Refining a Minibinder Against a Bacteroidota Acyltransferase

The target was an acyltransferase from Bacteroidota, possibly a single domain of the full protein. The site lay near the start of its chain, along a helical stretch and the following loop, where hydrophobic and basic side chains intermingle.

Target sequence: MILNRLFRKIRTSIFLHGLKEKGKYISLFFPLTIEGKSNVSIGSNTGIGSYVHIWGGGGVKIGSNVLIAAHCCITSLGHNYHSSKIREGSMISKSVSIEDDVWLGYNVTVLPGVTIGKGSVIGAGSVVCSDIPPYSIAVGNPAKVIKRRIM

Starting binder, 92 residues: SYSPEDAEAHVEESLEAVAKNPTDELMNKIEKRLAEMVADMNLKQLMKVIMFLIAQAQKLDEDSPQFQLVGDLGGTVTIAMRKAIAEEAKNN

A model of the two together, with the target as the first chain:
Amino acid sequence: MILNRLFRKIRTSIFLHGLKEKGKYISLFFPLTIEGKSNVSIGSNTGIGSYVHIWGGGGVKIGSNVLIAAHCCITSLGHNYHSSKIREGSMISKSVSIEDDVWLGYNVTVLPGVTIGKGSVIGAGSVVCSDIPPYSIAVGNPAKVIKRRIM
Amino acid sequence: SYSPEDAEAHVEESLEAVAKNPTDELMNKIEKRLAEMVADMNLKQLMKVIMFLIAQAQKLDEDSPQFQLVGDLGGTVTIAMRKAIAEEAKNN
């Protein structure tokens, strides 16, 4: 129904209020969480599934035409584990970049400081601890490239 | 200050403009302008604008850039309504 489509667009617009930058035609599936919205950018035509958590305090840039499946976690924040007591460790804050045309499978975790290159696919359940080159398919914990996408 | 009728005229002009040139830059300018126009409206005025937006949406192709614009503008007006409600709660 046309009114249901309108209300979904209104809800999305309200939710995205306060982002550092936003494109058009962003699709969100609720519920989801974005912390630190003023440090988060999301490009055009990007879809974000339900139960996604984005921890933007250290900066998170999500490009255009990105698909983030449900239950993903994208965090720019962590704690230094070199302290003798974990609670007393300093905050780690390193930006995350998800470049254009990336696809994150279900339940992917992206850790602070990671760049996932344009056109790459991350398999469901993966933990991305280091940069992924463009046009790559990566899986696992830690995620490793298993092949290239031929475009 | 601006009336609901001013906001409605802006919306109509904006829908015509986006039909001709549906760029993100134009749509962002339109949204910012409406936010300025509705910032000091009371709840009755804001309800009038939101109902106008709903009426416009019913005339549009849901896949059109104009429909996307109306959705974005609806969000803008709703945020203004939340602020107006919060101000009423403080004064009561």
């Amino acid at each position: 129904m046309i009114l249901n489509r309108l209300f979904r667009k209104i809800r999305t617009s309200i939710f995205l209020h306060g982002l550092k930058e936003k494109g058009k035609y962003i699709s969100l599936f609720f519920p989801l969480t974005i912390e630190g919205k003023s440090n988060v950018s999301i490009g055009s035509n990007t879809g974000i599934g339900s139960y996604v958590h984005i921890w933007g305090g250290g900066g998170v840039k999500i490009g255009s035409n990105v698909l983030i499946a449900a239950h993903c976690c994208i965090t720019s924040l962590g704690h230094n584990y070199h302290s003798s007591k974990i609670r007393e460790g300093s905050m780690i804050s390193k930006s995350v970049s998800i470049e254009d045309d990336v696809w994150l499978g279900y339940n992917v975790t992206v850790l602070p400081g990671v760049t996932i290159g344009k056109g790459s696919v991350i398999g469901a359940g993966s933990v991305v601890c280091s940069d992924i080159p463009p046009y790559s398919i990566a899986v696992g914990n830690p995620a490793k490239v298993i092949k290239r996408r031929i475009m | 200050s601006y009336s609901p009728e001013d906001a409605e005229a802006h919306v109509e002009e904006s829908l015509e403009a986006v039909a001709k040139n549906p760029t993100d830059e134009l749509m962002n300018k339109i949204e910012k302008r409406l936010a300025e126009m509705v910032a000091d409206m009371n709840l009755k005025q804001l309800m009038k604008v939101i109902m106008f937006l709903i009426a416009q949406a019913q005339k549009l192709d849901e896949d059109s850039p104009q429909f996307q614009l109306v959705g974005d503008l609806g969000g803008t007006v709703t945020i203004a309504m939340r602020k107006a409600i919060a101000e009423e709660a403080k004064n009561n």

All structures and binding changes described here were predicted by computation, not measured. Every substitution was made in the binder, on the best design so far.

The first variant changed Thr76 to Ile in the fourth helix, where the threonine grazed target Ser13. Computationally, it bound more favorably than the starting design and was carried forward. Ile76 also only grazed Ser13, and the salt bridges from binder Glu31 to target Lys22 and binder Asp72 to target Lys24 disappeared, so the contacts did not explain the gain.

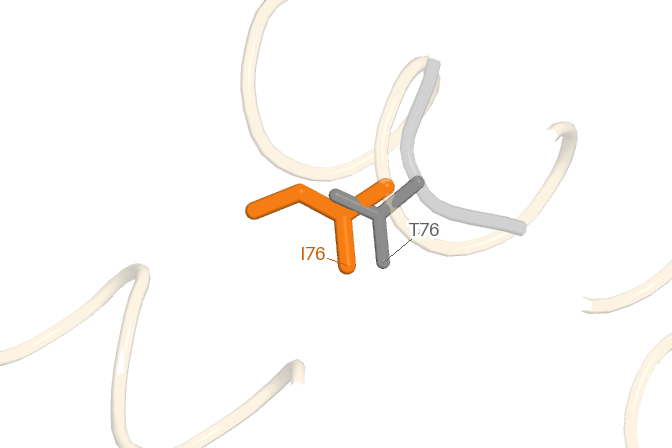
Thr76 to Ile, with the old side chain gray and the new one orange; target residues, blue in the close-ups, are too distant to appear here. In every panel, a dashed line is a polar contact in that particular model; some don't hold up in repeat predictions, and the text doesn't count them.

The next variant combined Glu62 to Val, Asp63 to Gln and Ile79 to Val. Loop residue Glu62 lay against target Ile2 and formed a salt bridge with Arg5, which Asp63 brushed; Ile79, in the fourth helix, rested on target Ile14 and His17. The set was predicted to be binding-neutral and was not kept. Val62 preserved the packing without the salt bridge, Gln63 made no steady contact, and Val79 reached only His17. The loop's charges therefore seemed dispensable, at least in this combination.

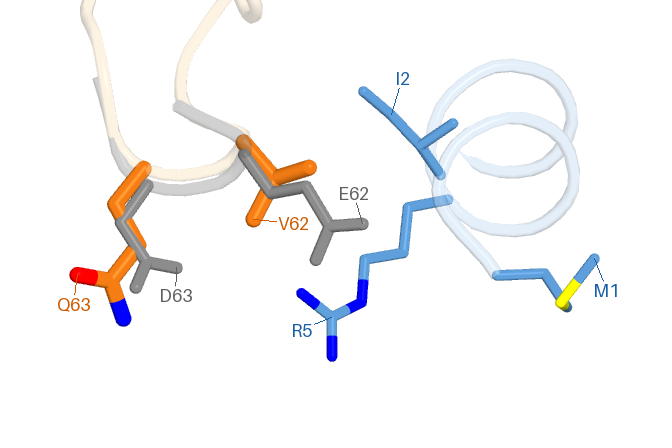
Glu62 to Val and Asp63 to Gln, with target Met1, Ile2 and Arg5.

Gly75, in the fourth helix, lightly touched target Ile10, Ser13 and Ile14. In the model, Gly75 to Phe appeared strongly unfavorable to binding. No reliable complex emerged, probably because the ring could not fit where the two helices approached closely.

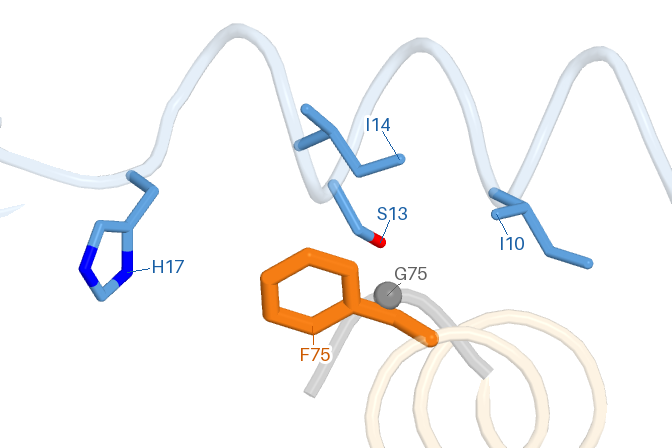
Gly75 to Phe, with target Ile10, Ser13, Ile14 and His17.

Ala57 to Glu altered a third-helix residue that sat against target Leu6. Set against the best design so far, this variant was predicted to bind far more weakly. Its position on the target was uncertain; a larger, charged side chain presumably suited this hydrophobic contact poorly.

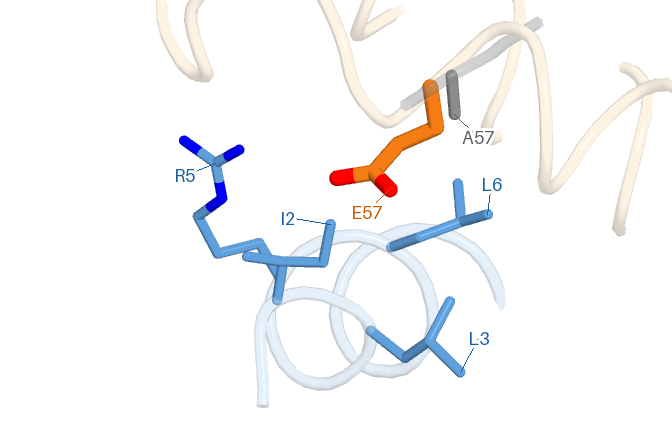
Ala57 to Glu, with target Ile2, Leu3, Arg5 and Leu6.

Glu31, in the second helix, formed a salt bridge with target Lys24. Calculations indicated that Glu31 to Tyr strongly disfavored complex formation. They gave no dependable arrangement, and the loss of a well-placed negative charge, the added bulk or both may have been responsible.

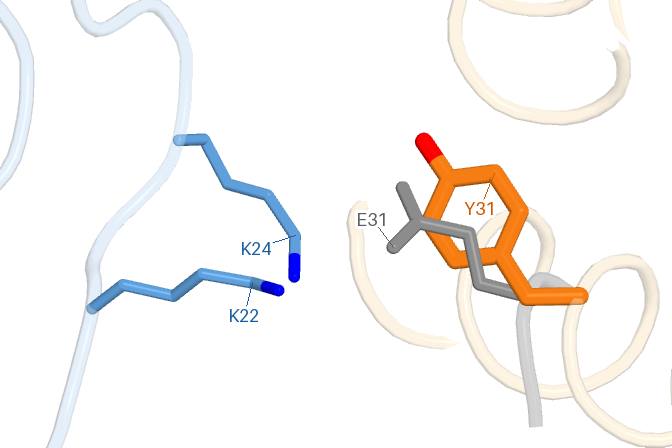
Glu31 to Tyr, with target Lys22 and Lys24.

In the same helix, Asp24 lay against target Lys24 and hydrogen-bonded to target Ser44. Computationally, the binder carrying Asp24 to Glu bound more favorably, and it became the best design so far. The glutamate made the same contacts, leaving the gain unexplained, although glutamate generally suits a helix better than aspartate does.

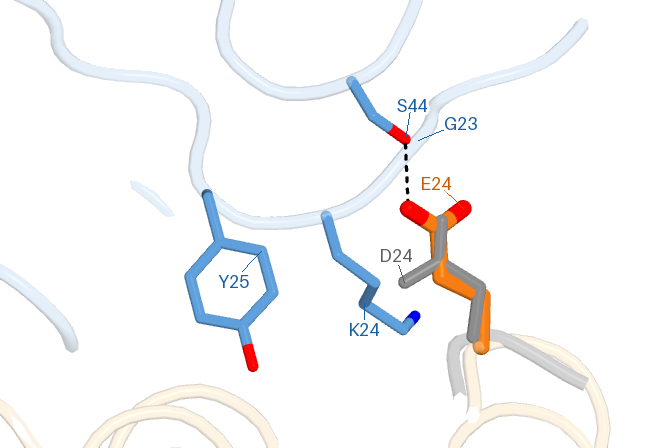
Asp24 to Glu, with target Gly23, Lys24, Tyr25 and Ser44.

Ile54 to Met, Gly71 to Ala and Gly75 to Ala were made together. Ile54, in the third helix, skimmed target Leu3, Leu6 and Phe7, while the two fourth-helix glycines lightly touched the target between Leu6 and Ile14. The combination was neutral for predicted binding and was set aside. Met54 now packed against target Leu3 and Phe7, Ala71 against Lys9, and Ala75 against Ser13 and Ile14. Binder Asp72 regained its salt bridge with target Lys24, but Asn28 lost its hydrogen bond to that lysine and Ile79 left target Ile14. Gains and losses may have cancelled. Position 75 apparently had room for a methyl group, though not a ring.

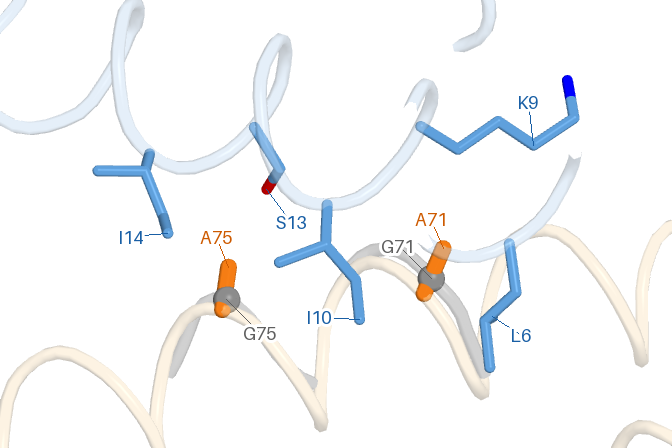
Gly71 to Ala and Gly75 to Ala, with target Leu6, Lys9, Ile10, Ser13 and Ile14.

Another variant combined Glu24 to Asp, Glu31 to Asp and Phe67 to Val. Both glutamates contacted target Lys24, and Phe67, in the fourth helix, nestled among target Ile2, Arg5, Leu6 and Lys9. In the model, these substitutions seemed highly unfavorable to binding. The aspartates kept their predecessors' contacts, but Val67 reached only Ile2 and Lys9. Binder Val70 moved against target Leu6, and Glu62 abandoned target Arg5 for Met1 and the backbone of Ile2. Losing the broad aromatic surface was a plausible cause, but the variant also reversed the earlier gain at position 24, and the effects could not be separated.

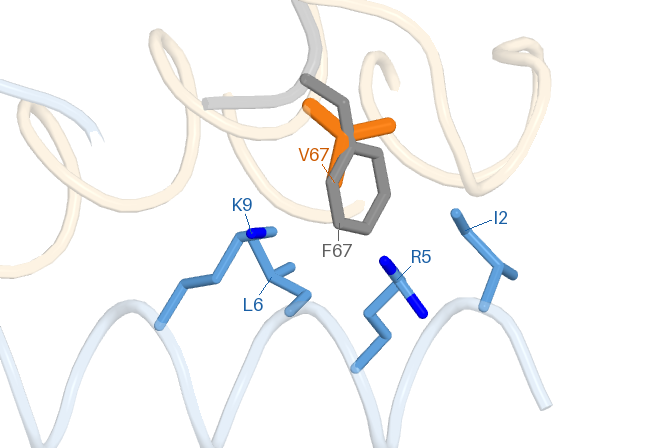
Phe67 to Val, with target Ile2, Arg5, Leu6 and Lys9.

Asp72 to Arg reversed the charge of a fourth-helix residue joined to target Ser13 by a backbone hydrogen bond. The variant was expected to bind much more weakly than the best design so far. The model could not place it convincingly, perhaps because a long, positive side chain was repelled by the target's nearby lysines.

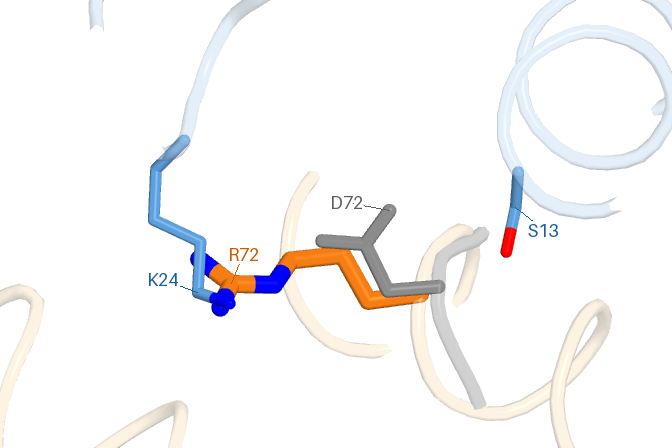
Asp72 to Arg, laid onto the earlier design's pose, with target Ser13 and Lys24.

Ile79 to Leu changed the shape of the side chain resting on target Ile14 and His17. Calculations indicated no real effect on complex formation, and isoleucine was retained. Leucine kept both contacts, although binder Asp72 lost its backbone hydrogen bond to target Ser13. The exact branching seemed to matter little here.

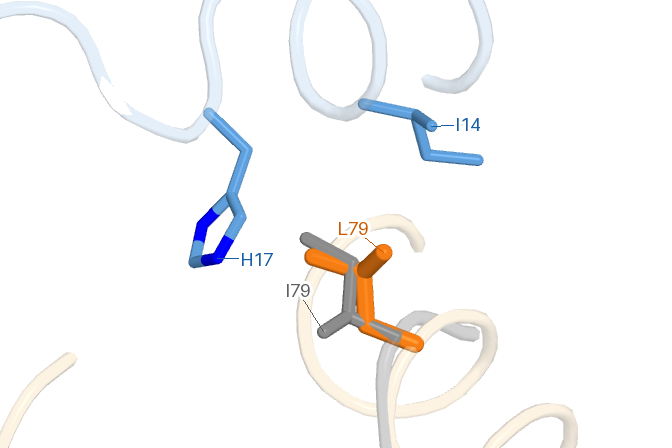
Ile79 to Leu, with target Ile14 and His17.

Gly74, in the fourth helix, made only glancing contact with target Ile10. Computationally, the binder carrying Gly74 to Asn bound far less favorably. No trustworthy pose was found. A polar amide may have been crowded against the hydrophobic isoleucine, so a faint contact need not mean spare room.

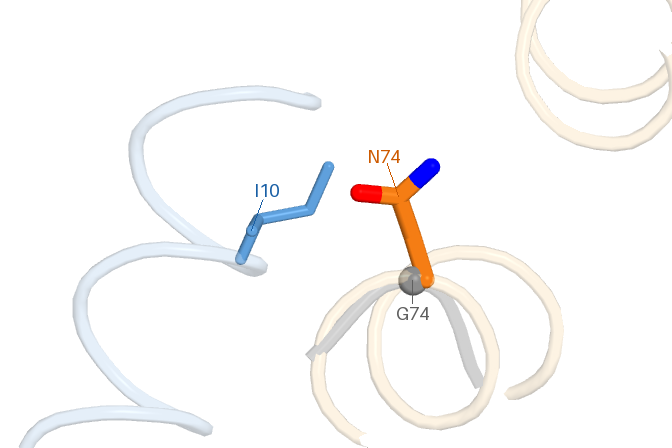
Gly74 to Asn, laid onto the earlier design's pose, with target Ile10.

Pro65, early in the fourth helix, brushed target Tyr25. Pro65 to His was predicted to be binding-neutral and was not adopted. The histidine hydrogen-bonded to Tyr25, and binder Met27 also came to rest on that ring. Such a bond may add little when it merely replaces bonds to water.

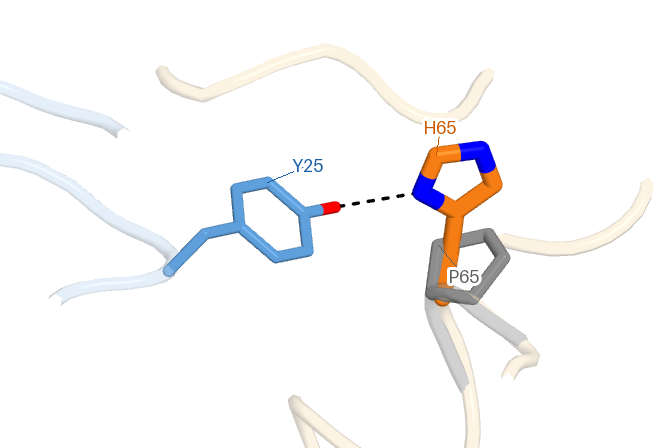
Pro65 to His, with target Tyr25.

Ile79 to Glu put a charge at the contact with target Ile14 and His17. The model suggested that this was very unfavorable to binding. Glutamate scarcely reached either residue, and the backbone hydrogen bond from binder Asp72 to target Ser13 vanished. Since the leucine variant had lost that bond without penalty, the missing hydrophobic packing was the likelier cause.

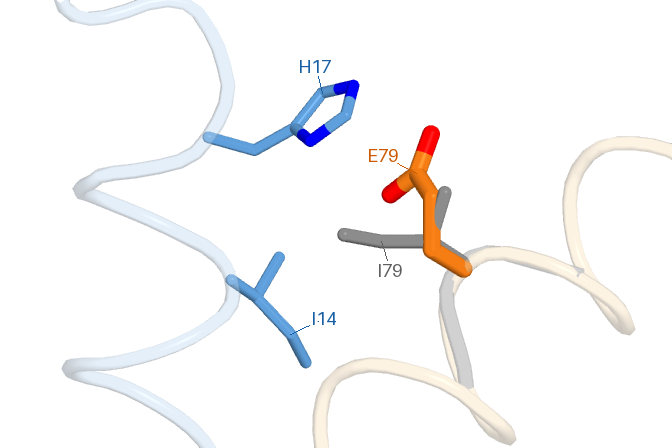
Ile79 to Glu, with target Ile14 and His17.

Asn28 to Asp modified a second-helix residue that hydrogen-bonded to target Lys24. The variant and the best design so far were predicted to bind about equally, so Asn28 stayed. The hydrogen bond became a salt bridge, but with binder Glu31 already paired to that lysine, another charge perhaps had little to offer.

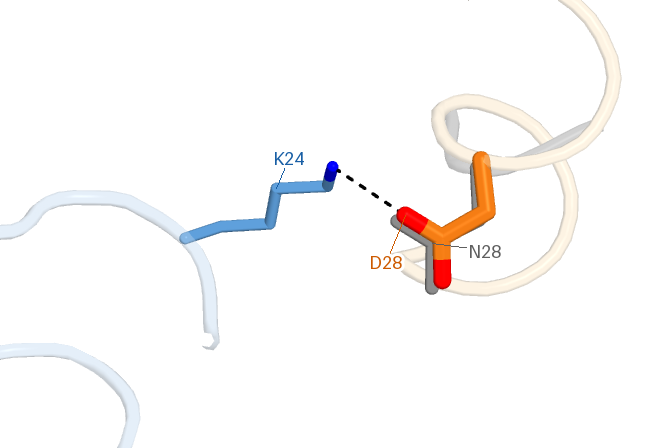
Asn28 to Asp, with target Lys24.

Glu24 to Asp, Glu31 to Gln and Gln58 to Met were then combined. The glutamates engaged target Lys24, and Gln58, in the third helix, lay on target Leu3. Calculations indicated that the set heavily disfavored complex formation, and the binder could not be positioned with confidence. No single substitution could be blamed, although all the variants that replaced Glu31 fared badly.

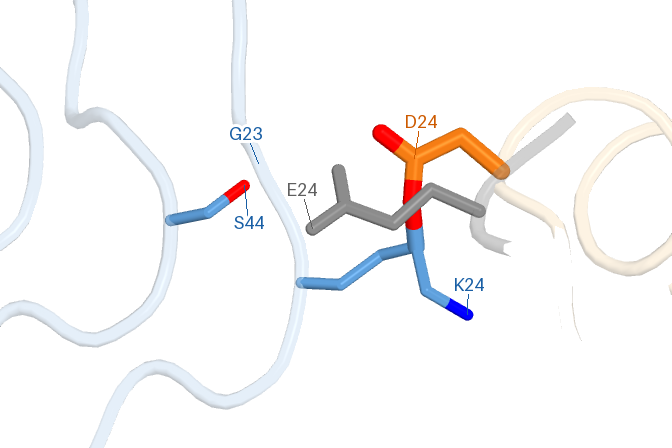
Glu24 to Asp, with target Gly23, Lys24 and Ser44.

Glu62 to Asp shortened the loop residue that packed against target Arg5 and formed a salt bridge with it. Computationally, this binder bound comparably to the best design so far and did not replace it. Aspartate kept both interactions, and binder Ile54 settled against target Phe7. The loop seemed able to accommodate either length.

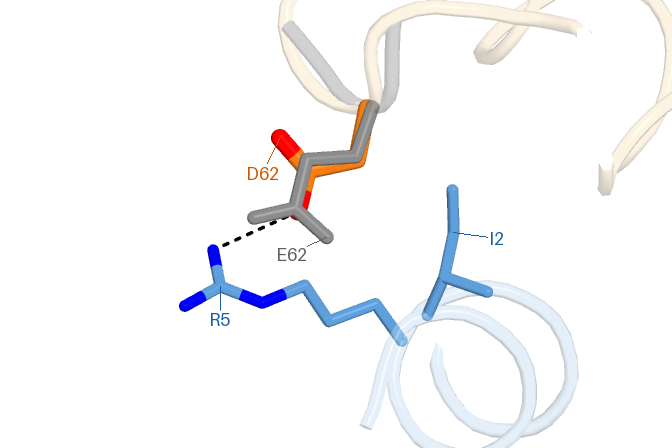
Glu62 to Asp, with target Ile2 and Arg5.

The next variant joined Glu24 to Leu, Gln68 to Glu and Thr78 to Val. Glu24 touched target Lys24 and Ser44. In the fourth helix, Gln68 hydrogen-bonded to target Lys9 and lay against Tyr25, while Thr78 met target Ile14. Together they were a predicted gain for binding, and all three were carried forward. Leu24 gave up the Ser44 hydrogen bond and packed against target Gly23 and Lys24. Glu68 formed a salt bridge with target Lys9, lay against Lys24 and Tyr25, and hydrogen-bonded to the Tyr25 backbone. Val78 offered Ile14 a wholly nonpolar partner. Binder Asp72 traded its backbone hydrogen bond with target Ser13 for another to the same serine and bridged to Lys22 and Lys24, while Asn28 lost its bond to Lys24. Better matching of both charge and hydrophobic surface probably helped, but no substitution could be credited alone.

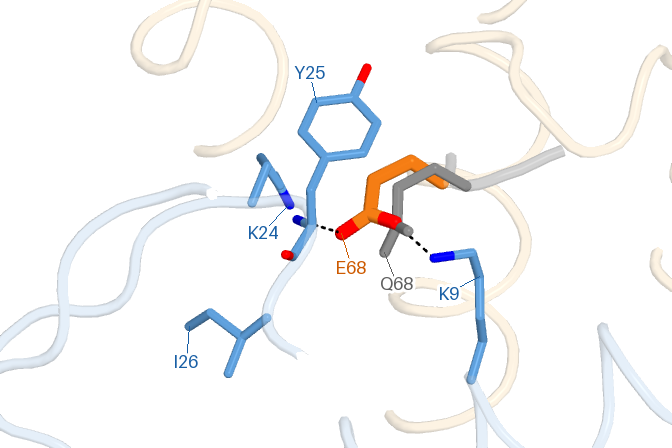
Gln68 to Glu, with target Lys9, Lys24, Tyr25 and Ile26.

Ile54 to Val, Asp63 to Gln and Pro65 to Phe were also tried together. Ile54 grazed target Leu3, Leu6 and Phe7, Asp63 now formed a salt bridge with target Arg5, and Pro65 brushed target Tyr25. In the model, the trio appeared strongly unfavorable to binding and yielded no credible complex. Each position had tolerated a change earlier, including this same glutamine, so the cause remained unresolved.

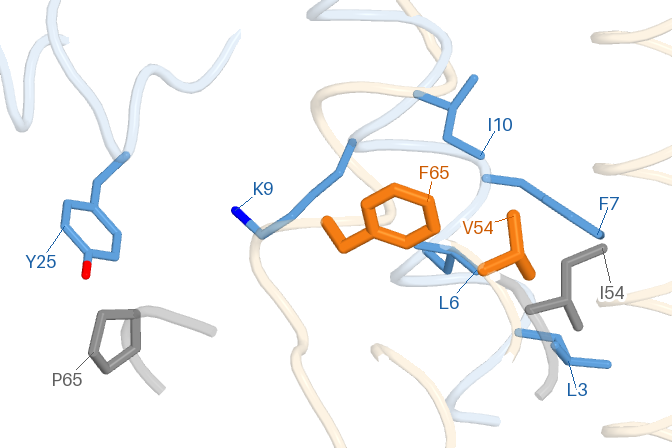
Ile54 to Val and Pro65 to Phe, laid onto the earlier design's pose, with target Leu3, Leu6, Phe7, Lys9, Ile10 and Tyr25.

The best design overall carried Asp24 to Leu (by way of Glu), Gln68 to Glu, Thr76 to Ile and Thr78 to Val. It was predicted to bind far better than the starting design, through a confidently modelled interface.

Final binder: SYSPEDAEAHVEESLEAVAKNPTLELMNKIEKRLAEMVADMNLKQLMKVIMFLIAQAQKLDEDSPQFELVGDLGGIVVIAMRKAIAEEAKNN

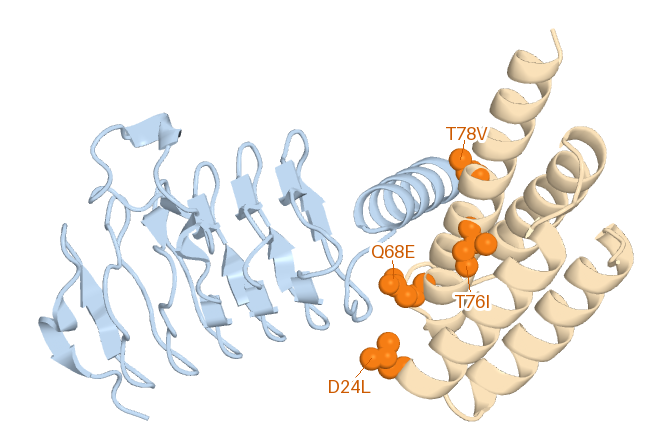
The final complex, with the target pale blue, the binder pale orange and the side chains that differ from the start as orange spheres.

The predictions favored a binder that laid nonpolar side chains along the target's helical stretch and met its lysines with acids. On the binder, this meant a small Ala57 against target Leu6, probably the broad ring of Phe67 beside it, and isoleucine or leucine at position 79 against target Ile14 and His17. Glu31 and Asp72 paired with target Lys24, with Asp72 also reaching Lys22. Leu24, Val78 and Glu68, the partner of target Lys9, were favored as a group, and Ile76 helped for reasons the contacts did not reveal. The loop facing target Arg5 was more forgiving, and extra polar bonds from positions 28 and 65 brought no predicted benefit. The predictions argued for keeping positions 74 and 75 very small, and for avoiding acids at 57 and 79, a positive charge at 72 and replacement of Glu31.